# A nanobody against a PqqD family protein

The starting design is a nanobody that sits against a PqqD family protein from Thermodesulfobacteriota, mainly through CDR3, which runs beside a target strand and reaches between neighbouring helices. All structures and changes in binding described here are computed, not measured.

Starting nanobody: QVQLQESGGGLVQAGGSLRLSCTTSGFTSSNGVLSWFRQAPGEEREFVGAIRLSDGSTDYADSVKGRFTISRDNAKNTFYLQMNSLKTEDTAVYYCAARYLFFSSTDDPELDKYWGQGTQVTVSS

Target: MRLFKKKEAKQTLPTRTEALRCIPQKAEAANWRMTGDGDILIEYPLAIRPFFLQLASRFYPKERLPEPTRKLQLDRLGSMVWQMVDGEKNVGTIVTEFSVASGLTLQEAELSVTAFFRQLGRRGLIFMR

The predicted pose of the binder on its target:
């Protein structure tokens, strides 16, 4: 949720109803593909703050760059939800469609999808509009 | 902070049974998967089985299917591996692990599995 707040900062988190109305959108920086199993693999760049890069250069040789990207292998259910993120459906709609497709109850689907989106949002893989 | 602790390992004769426990703390259960892995000396860590916390569904490696059962006590934040018909090939250090739902693997350390310290199981002939 906090990824797209530009108005005067509220002191509280959004209500459940406000969160369900948000529209998730895949980030351009998230490179993803379908694997042979039909599940989604996401690669995304590792963001290192310029301050830490500057600090590290003072203490370490100009040796090299470990891994510039990270990989997240989604399972079957995560892949379903990822594919439902189209920049048009809000979270509530995605929860409902996922509940039907997965056989999870609506409550289980909501908890699972919102936790998943929070994890993706923290990593800059989706944004909320 | 997430912490996992195994208990119940020991020495058992082939054909026997043993029950391992894993107590979890700090892991929110509604969006998670709890798993058992094992590692024999000189081998890579091997998947044994898992339980999905949202619906209780289980999955097992072919090598243990029909002999091992995962169950959970929600009130104690504990899950179990019941091992029956044990073979000498089941000798290993057994680890419990936890991860968030929707990810099967990742190189992101914040989403990586949380691991216990392991418990030794030795099956004698």
């Amino acid at each position: 949720m906090r990824l797209f707040k530009k108005k005067e900062a509220k002191q509280t988190l959004p209500t459940r109803t406000e969160a369900l109305r948000c529209i998730p959108q895949k980030a351009e920086a998230a490179n993803w593909r379908m694997t042979g199993d039909g599940d989604i693999l996401i690669e995304y760049p590792l963001a290192i703050r310029p301050f830490f890069l500057q600090l590290a250069s003072r203490f370490y040789p100009k040796e090299r760059l470990p891994e510039p990207t990270r990989k997240l292998q989604l399972d079957r259910l995560g892949s379903m939800v990822w594919q439902m993120v189209d920049g048009e459906k809000n979270v509530g709609t995605i929860v409902t469609e996922f509940s039907v497709a997965s056989g999870l109850t609506l409550q289980e689907a909501e908890l699972s999808v919102t936790a998943f989106f929070r994890q993706l949002g923290r990593r800059g893989l989706i944004f909320m509009r | 902070q997430v912490q996992l602790q195994e208990s119940g390992g020991g020495l058992v004769q082939a054909g026997g049974s043993l029950r391992l426990s894993c107590t979890t703390s700090g892991f929110t259960s509604s969006n998670g998967v709890l798993s058992w892995f094992r590692q024999a000396p000189g081998e890579e860590r091997e998947f044994v089985g898992a339980i999905r916390l949202s619906d209780g569904s289980t999955d097992y490696a072919d090598s243990v299917k029909g002999r091992f059962t995962i169950s959970r006590d929600n009130a104690k934040n504990t899950f179990y591996l019941q091992m029956n018909s044990l073979k000498t090939e089941d000798t290993a250090v057994y680890y419990c692990a936890a991860r968030y739902l929707f990810f099967s693997s990742t190189d992101d350390p914040e989403l990586d599995k949380y691991w216990g310290q392991g418990t030794q199981v030795t099956v004698s002939s």

Numbering is sequential along each chain and follows no antibody scheme. The binder's F102 and F103 rest in a largely hydrophobic groove, S104, S105 and D107 pair with the target's backbone, and D108 and E110 form salt bridges with target R123.

## Along CDR3

The first candidate is P109E, at a binder proline that only grazes target R70. Here P109E lowers predicted binding, and the start remains the current lead. The variant has no reliable pose, so contacts offer no explanation, though proline's rigidity may help shape the loop.

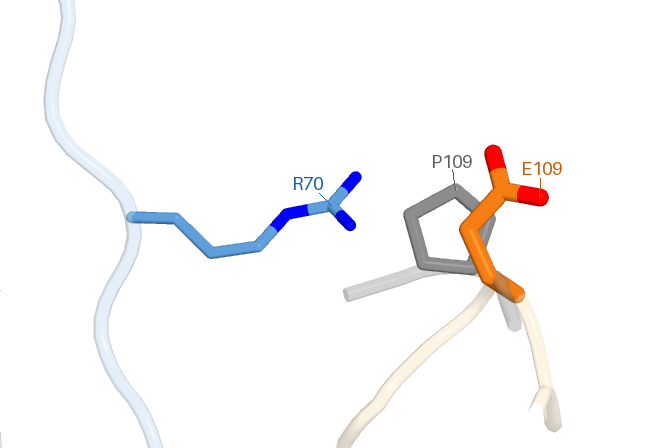
P109E beside target R70, with the old side chain gray, the new one orange and the target blue. The close-ups each come from a single predicted structure, whose polar contacts are dashed; only those that persist from model to model count as bonds in the text.

Y100Q replaces a tyrosine that brushes target Q119. As far as predicted binding goes, Y100Q is about neutral, and it is not kept. Glutamine makes no lasting contact, and the ring apparently has little to lose in this pose.

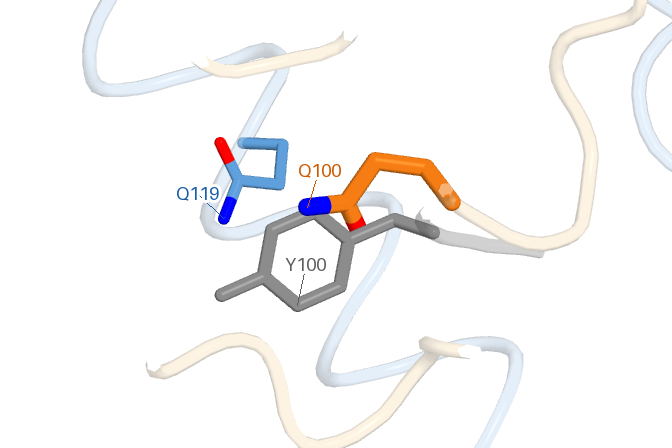
Y100Q beside target Q119.

D107A removes an aspartate that lies against target R70 and K71 and hydrogen-bonds with both. It is likely a setback, and the lead stands. No dependable pose emerges. Alanine could still bond through its backbone, so the missing side-chain bond to K71's backbone is a plausible cause.

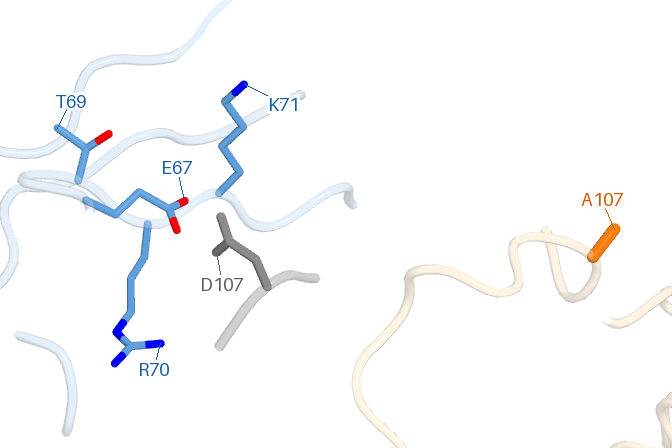
D107A laid onto the earlier pose, with target E67, T69, R70 and K71.

F102E changes a residue whose backbone bonds to target D75 and whose ring nestles among L77, G78, V81, F98, S112 and F116. For this variant, binding probably deteriorates, so F102 stays. The complex cannot be placed with confidence, presumably because burying a charge in a greasy pocket is costly.

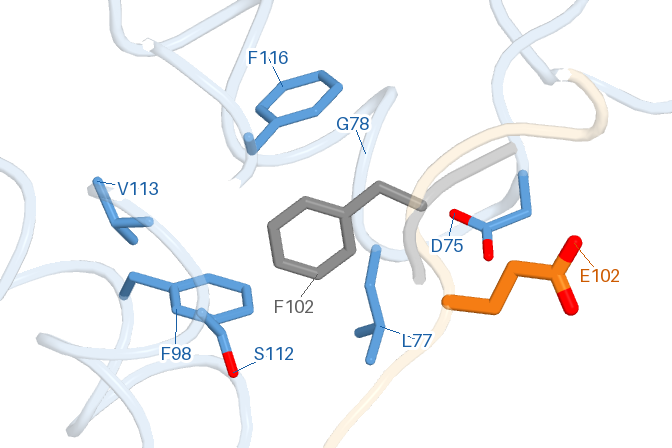
F102E among target D75, L77, G78, F98, S112 and F116.

K113D reverses the charge of a lysine with no stable target contact. If K113D is introduced, the predicted verdict is improvement, and this becomes the current lead. The aspartate hydrogen-bonds to target Q119 and may better suit that arginine-rich helix. Binder S30, Y100 and S104 also gain contacts with target E108, A115 and Q73, respectively, while others lapse, including binder S105's backbone pairing.

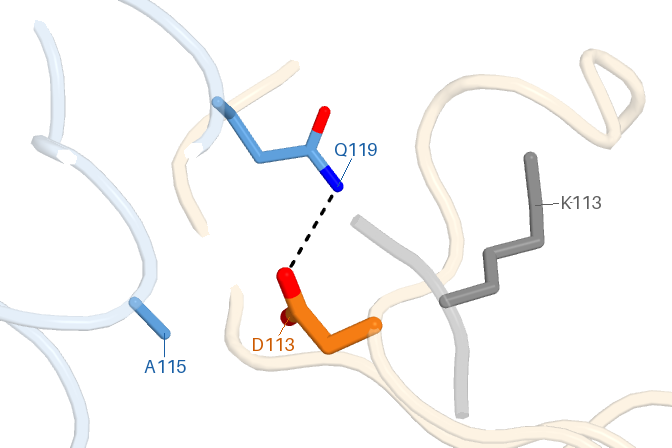
K113D near target A115 and Q119, with the old binder laid onto the new pose.

## CDR1 and target E108

S30R replaces a serine that hydrogen-bonds to target E108 through both backbone and side chain. Here S30R raises predicted binding and joins K113D in the lead. Arginine keeps the backbone bond, forms a salt bridge with E108, lies along target L104 and bonds to the backbone of G103. Its length and charge seem to fit this patch, and binder N31 gains contacts with target L104 and S112.

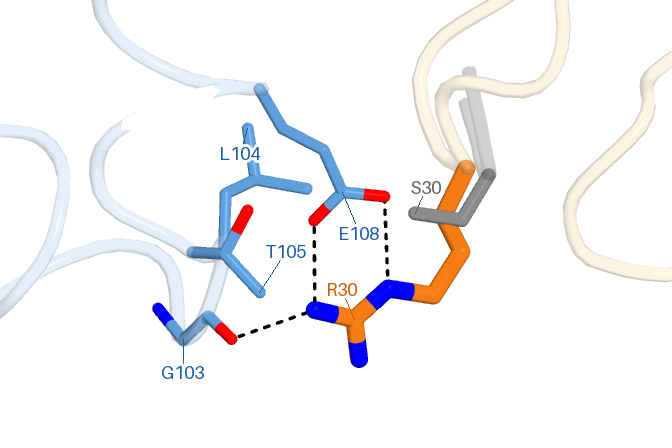
S30R with target G103, L104, T105 and E108.

Next door, S29F enlarges a serine that rests against target E108. For modelled binding, S29F is strongly detrimental, and it is dropped. The ring finds no steady partner, and binder R30 loses its backbone bond to E108, suggesting that the bulk displaces CDR1.

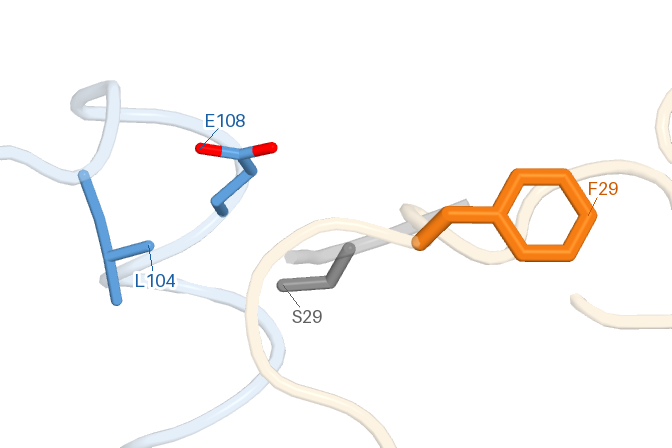
S29F near target L104 and E108.

## The groove and its rims

F102E returns, now on the S30R+K113D lead, where the phenylalanine still bonds to target D75 and contacts L77, G78, F98, S112 and F116. It is likely a major setback and is again discarded. The pose is once more uncertain, consistent with a pocket that needs a large nonpolar occupant.

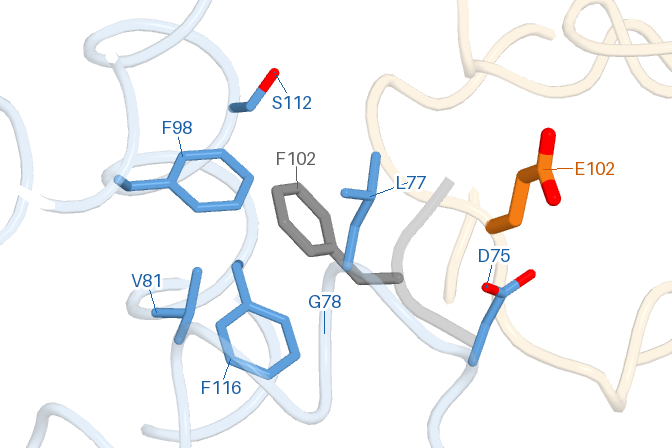
F102E with target D75, L77, G78, V81, F98, S112 and F116.

L111K alters a leucine whose backbone hydrogen-bonds to target Q119. For this variant, binding probably deteriorates sharply, leaving the lead unchanged. Lysine contacts target R122 instead. Binder D107 gains polar contacts, but E110 loses its links to target R70 and R123, and binder D113 lets go of Q119. A positive charge beside this basic helix may force an unfavorable rearrangement.

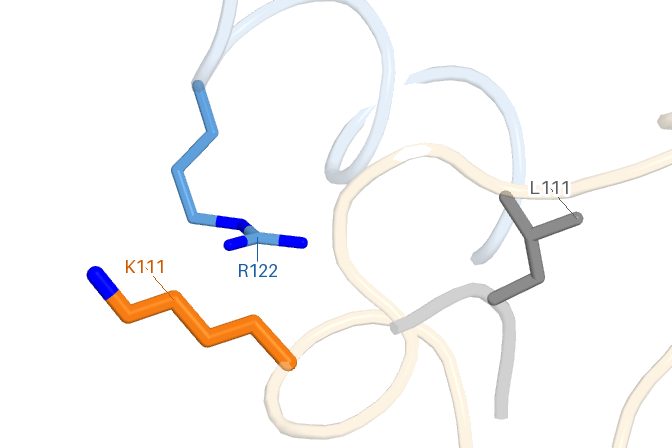
L111K beside target R122, with the old binder laid onto the new pose.

F102V puts valine in place of the ring lodged among target L77, F98 and F116. If F102V is introduced, the computed verdict is severe impairment, and phenylalanine is retained. No trustworthy pose results. Taken with F102E, this suggests that the pocket needs size or aromatic shape as well as hydrophobicity.

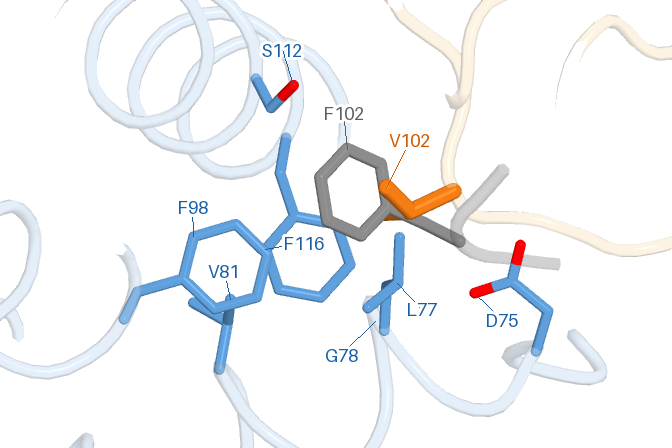
F102V among target D75, L77, G78, V81, F98, S112 and F116.

L101R replaces a leucine that only skims target D75 and L77. Here L101R raises expected binding and is carried forward. Arginine forms a salt bridge with D75, and binder S104 gains a hydrogen bond to the backbone of target Q73. The likely benefit is a charged partner for an acid at the groove's rim.

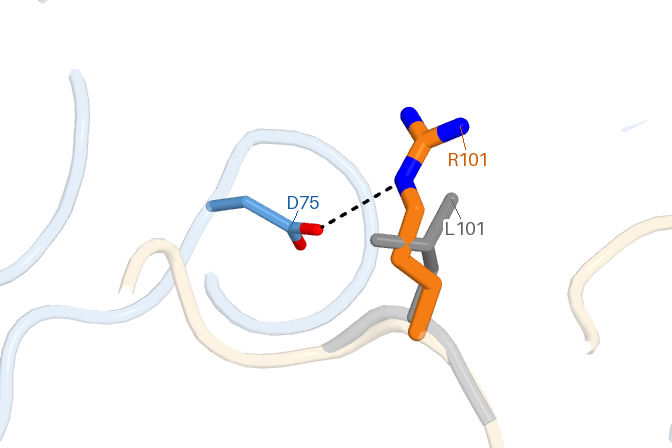
L101R beside target D75.

F103V changes the ring that contacts target L72, L74, F116 and Q119. As far as predicted binding goes, F103V is highly detrimental, and the lead holds. Valine reaches only L72, probably being too short to fill the groove. Binder residues 104 to 106 gain contacts along the strand, but D108 and E110 lose their salt bridges to target R70.

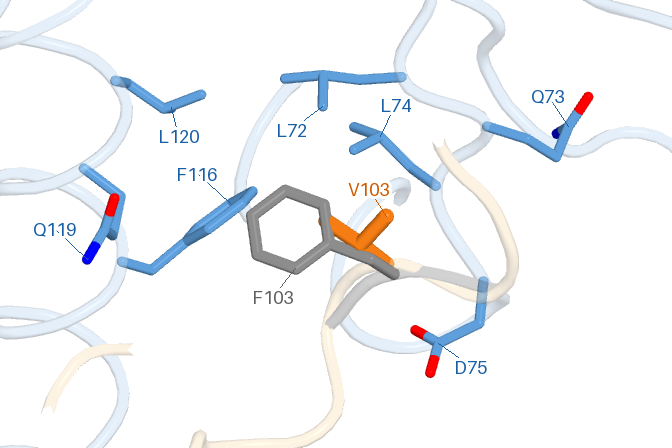
F103V with target L72, Q73, L74, D75, F116, Q119 and L120.

## The helix bearing target Q119

D112Y replaces an aspartate in only glancing contact with target Q119. It is likely an improvement and enters the current lead. Tyrosine hardly touches Q119 either, so its own contacts do not explain the gain. Binder E110 acquires a backbone bond to Q119, which hints at an indirect effect on loop shape.

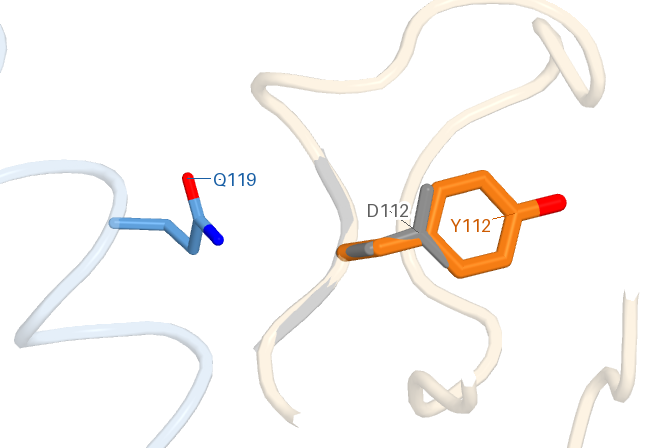
D112Y beside target Q119.

Y100N changes a tyrosine that now lies across target L111, S112 and A115. For the Y100N variant, binding probably deteriorates greatly, so tyrosine stays. Asparagine touches only S112, and binder R30 loses its bond to target G103. A small amide seems unable to cover the helix's nonpolar face.

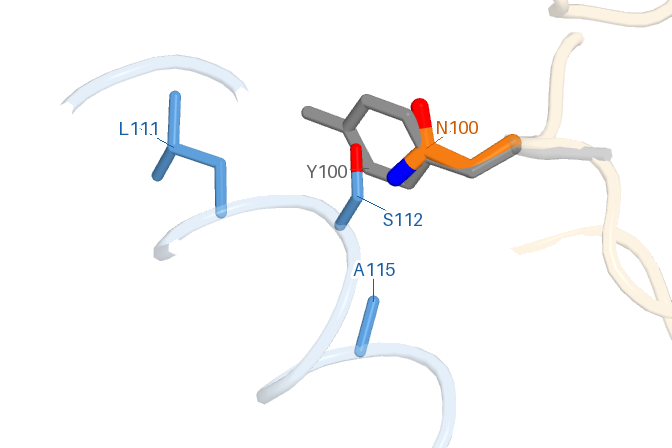
Y100N with target L111, S112 and A115.

Y100Q now puts a longer amide in place of that same ring. With Y100Q introduced, the predicted verdict is marked impairment, and it is set aside. Glutamine hydrogen-bonds to target S112 but misses L111 and A115, while binder R30 and E110 lose contacts with target L104 and Q119, respectively. The substitution is about neutral on the starting design, probably because the ring there has not settled onto this patch. A substitution's effect depends on its background.

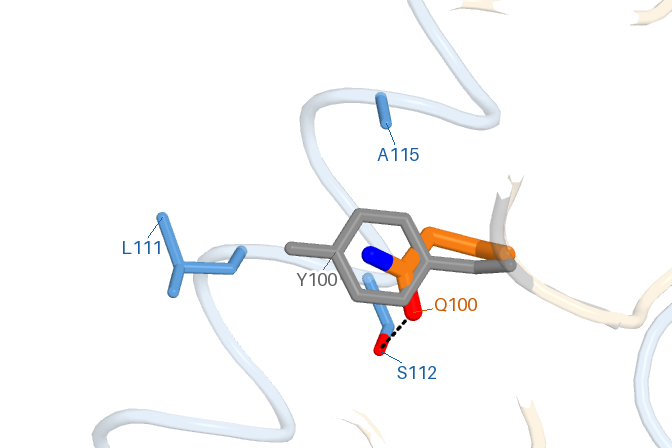
Y100Q with target L111, S112 and A115.

D113W replaces the aspartate that hydrogen-bonds to target Q119. Here D113W lowers modelled binding and is not kept. Tryptophan leans on target Q119 and R122, but the hydrogen bond goes, as do the contacts of binder F103 and E110 with Q119. A compact acid appears to fit better than either lysine or a bulky ring.

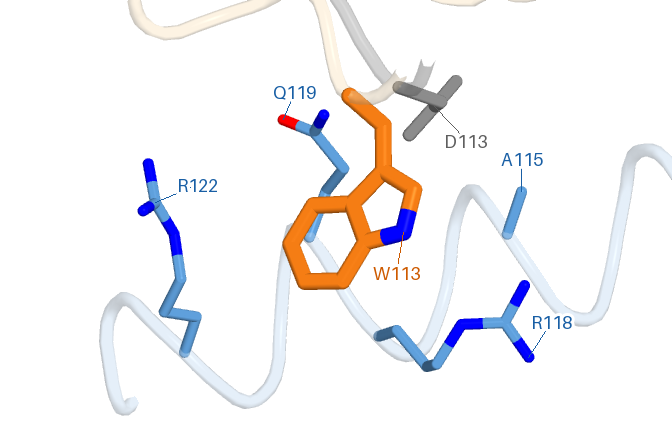
D113W with target A115, R118, Q119 and R122.

## The whole interface

The best design is S30R+L101R+D112Y+K113D. It is predicted to bind far better than the start, and its interface is modelled with confidence.

Its sequence: QVQLQESGGGLVQAGGSLRLSCTTSGFTSRNGVLSWFRQAPGEEREFVGAIRLSDGSTDYADSVKGRFTISRDNAKNTFYLQMNSLKTEDTAVYYCAARYRFFSSTDDPELYDYWGQGTQVTVSS

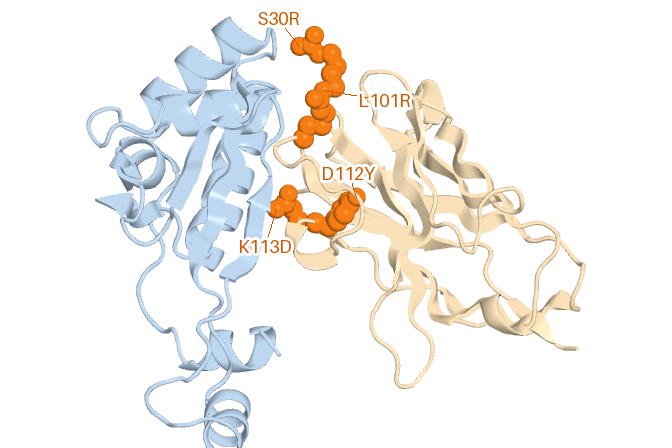
The whole complex, with the target pale blue, the binder pale orange and the side chains changed from the start as orange spheres.

The predictions favor large aromatic side chains at binder positions 102 and 103 to fill the groove, backbone pairing from F102 and S104 to target D75 and Q73, and a tyrosine at binder position 100 to cover the helix. Around this core they favor complementary polar groups: arginine at 30 for target E108, arginine at 101 for target D75, and aspartate at 113 for target Q119. Tyrosine is preferred to aspartate at binder position 112, for unclear reasons.

On the binder, they argue against shrinking the core rings, burying a charge at 102, adding a bulky ring at 29 or 113, and placing lysine at 111. They also favor keeping D107 and P109, which may help hold CDR3 in shape.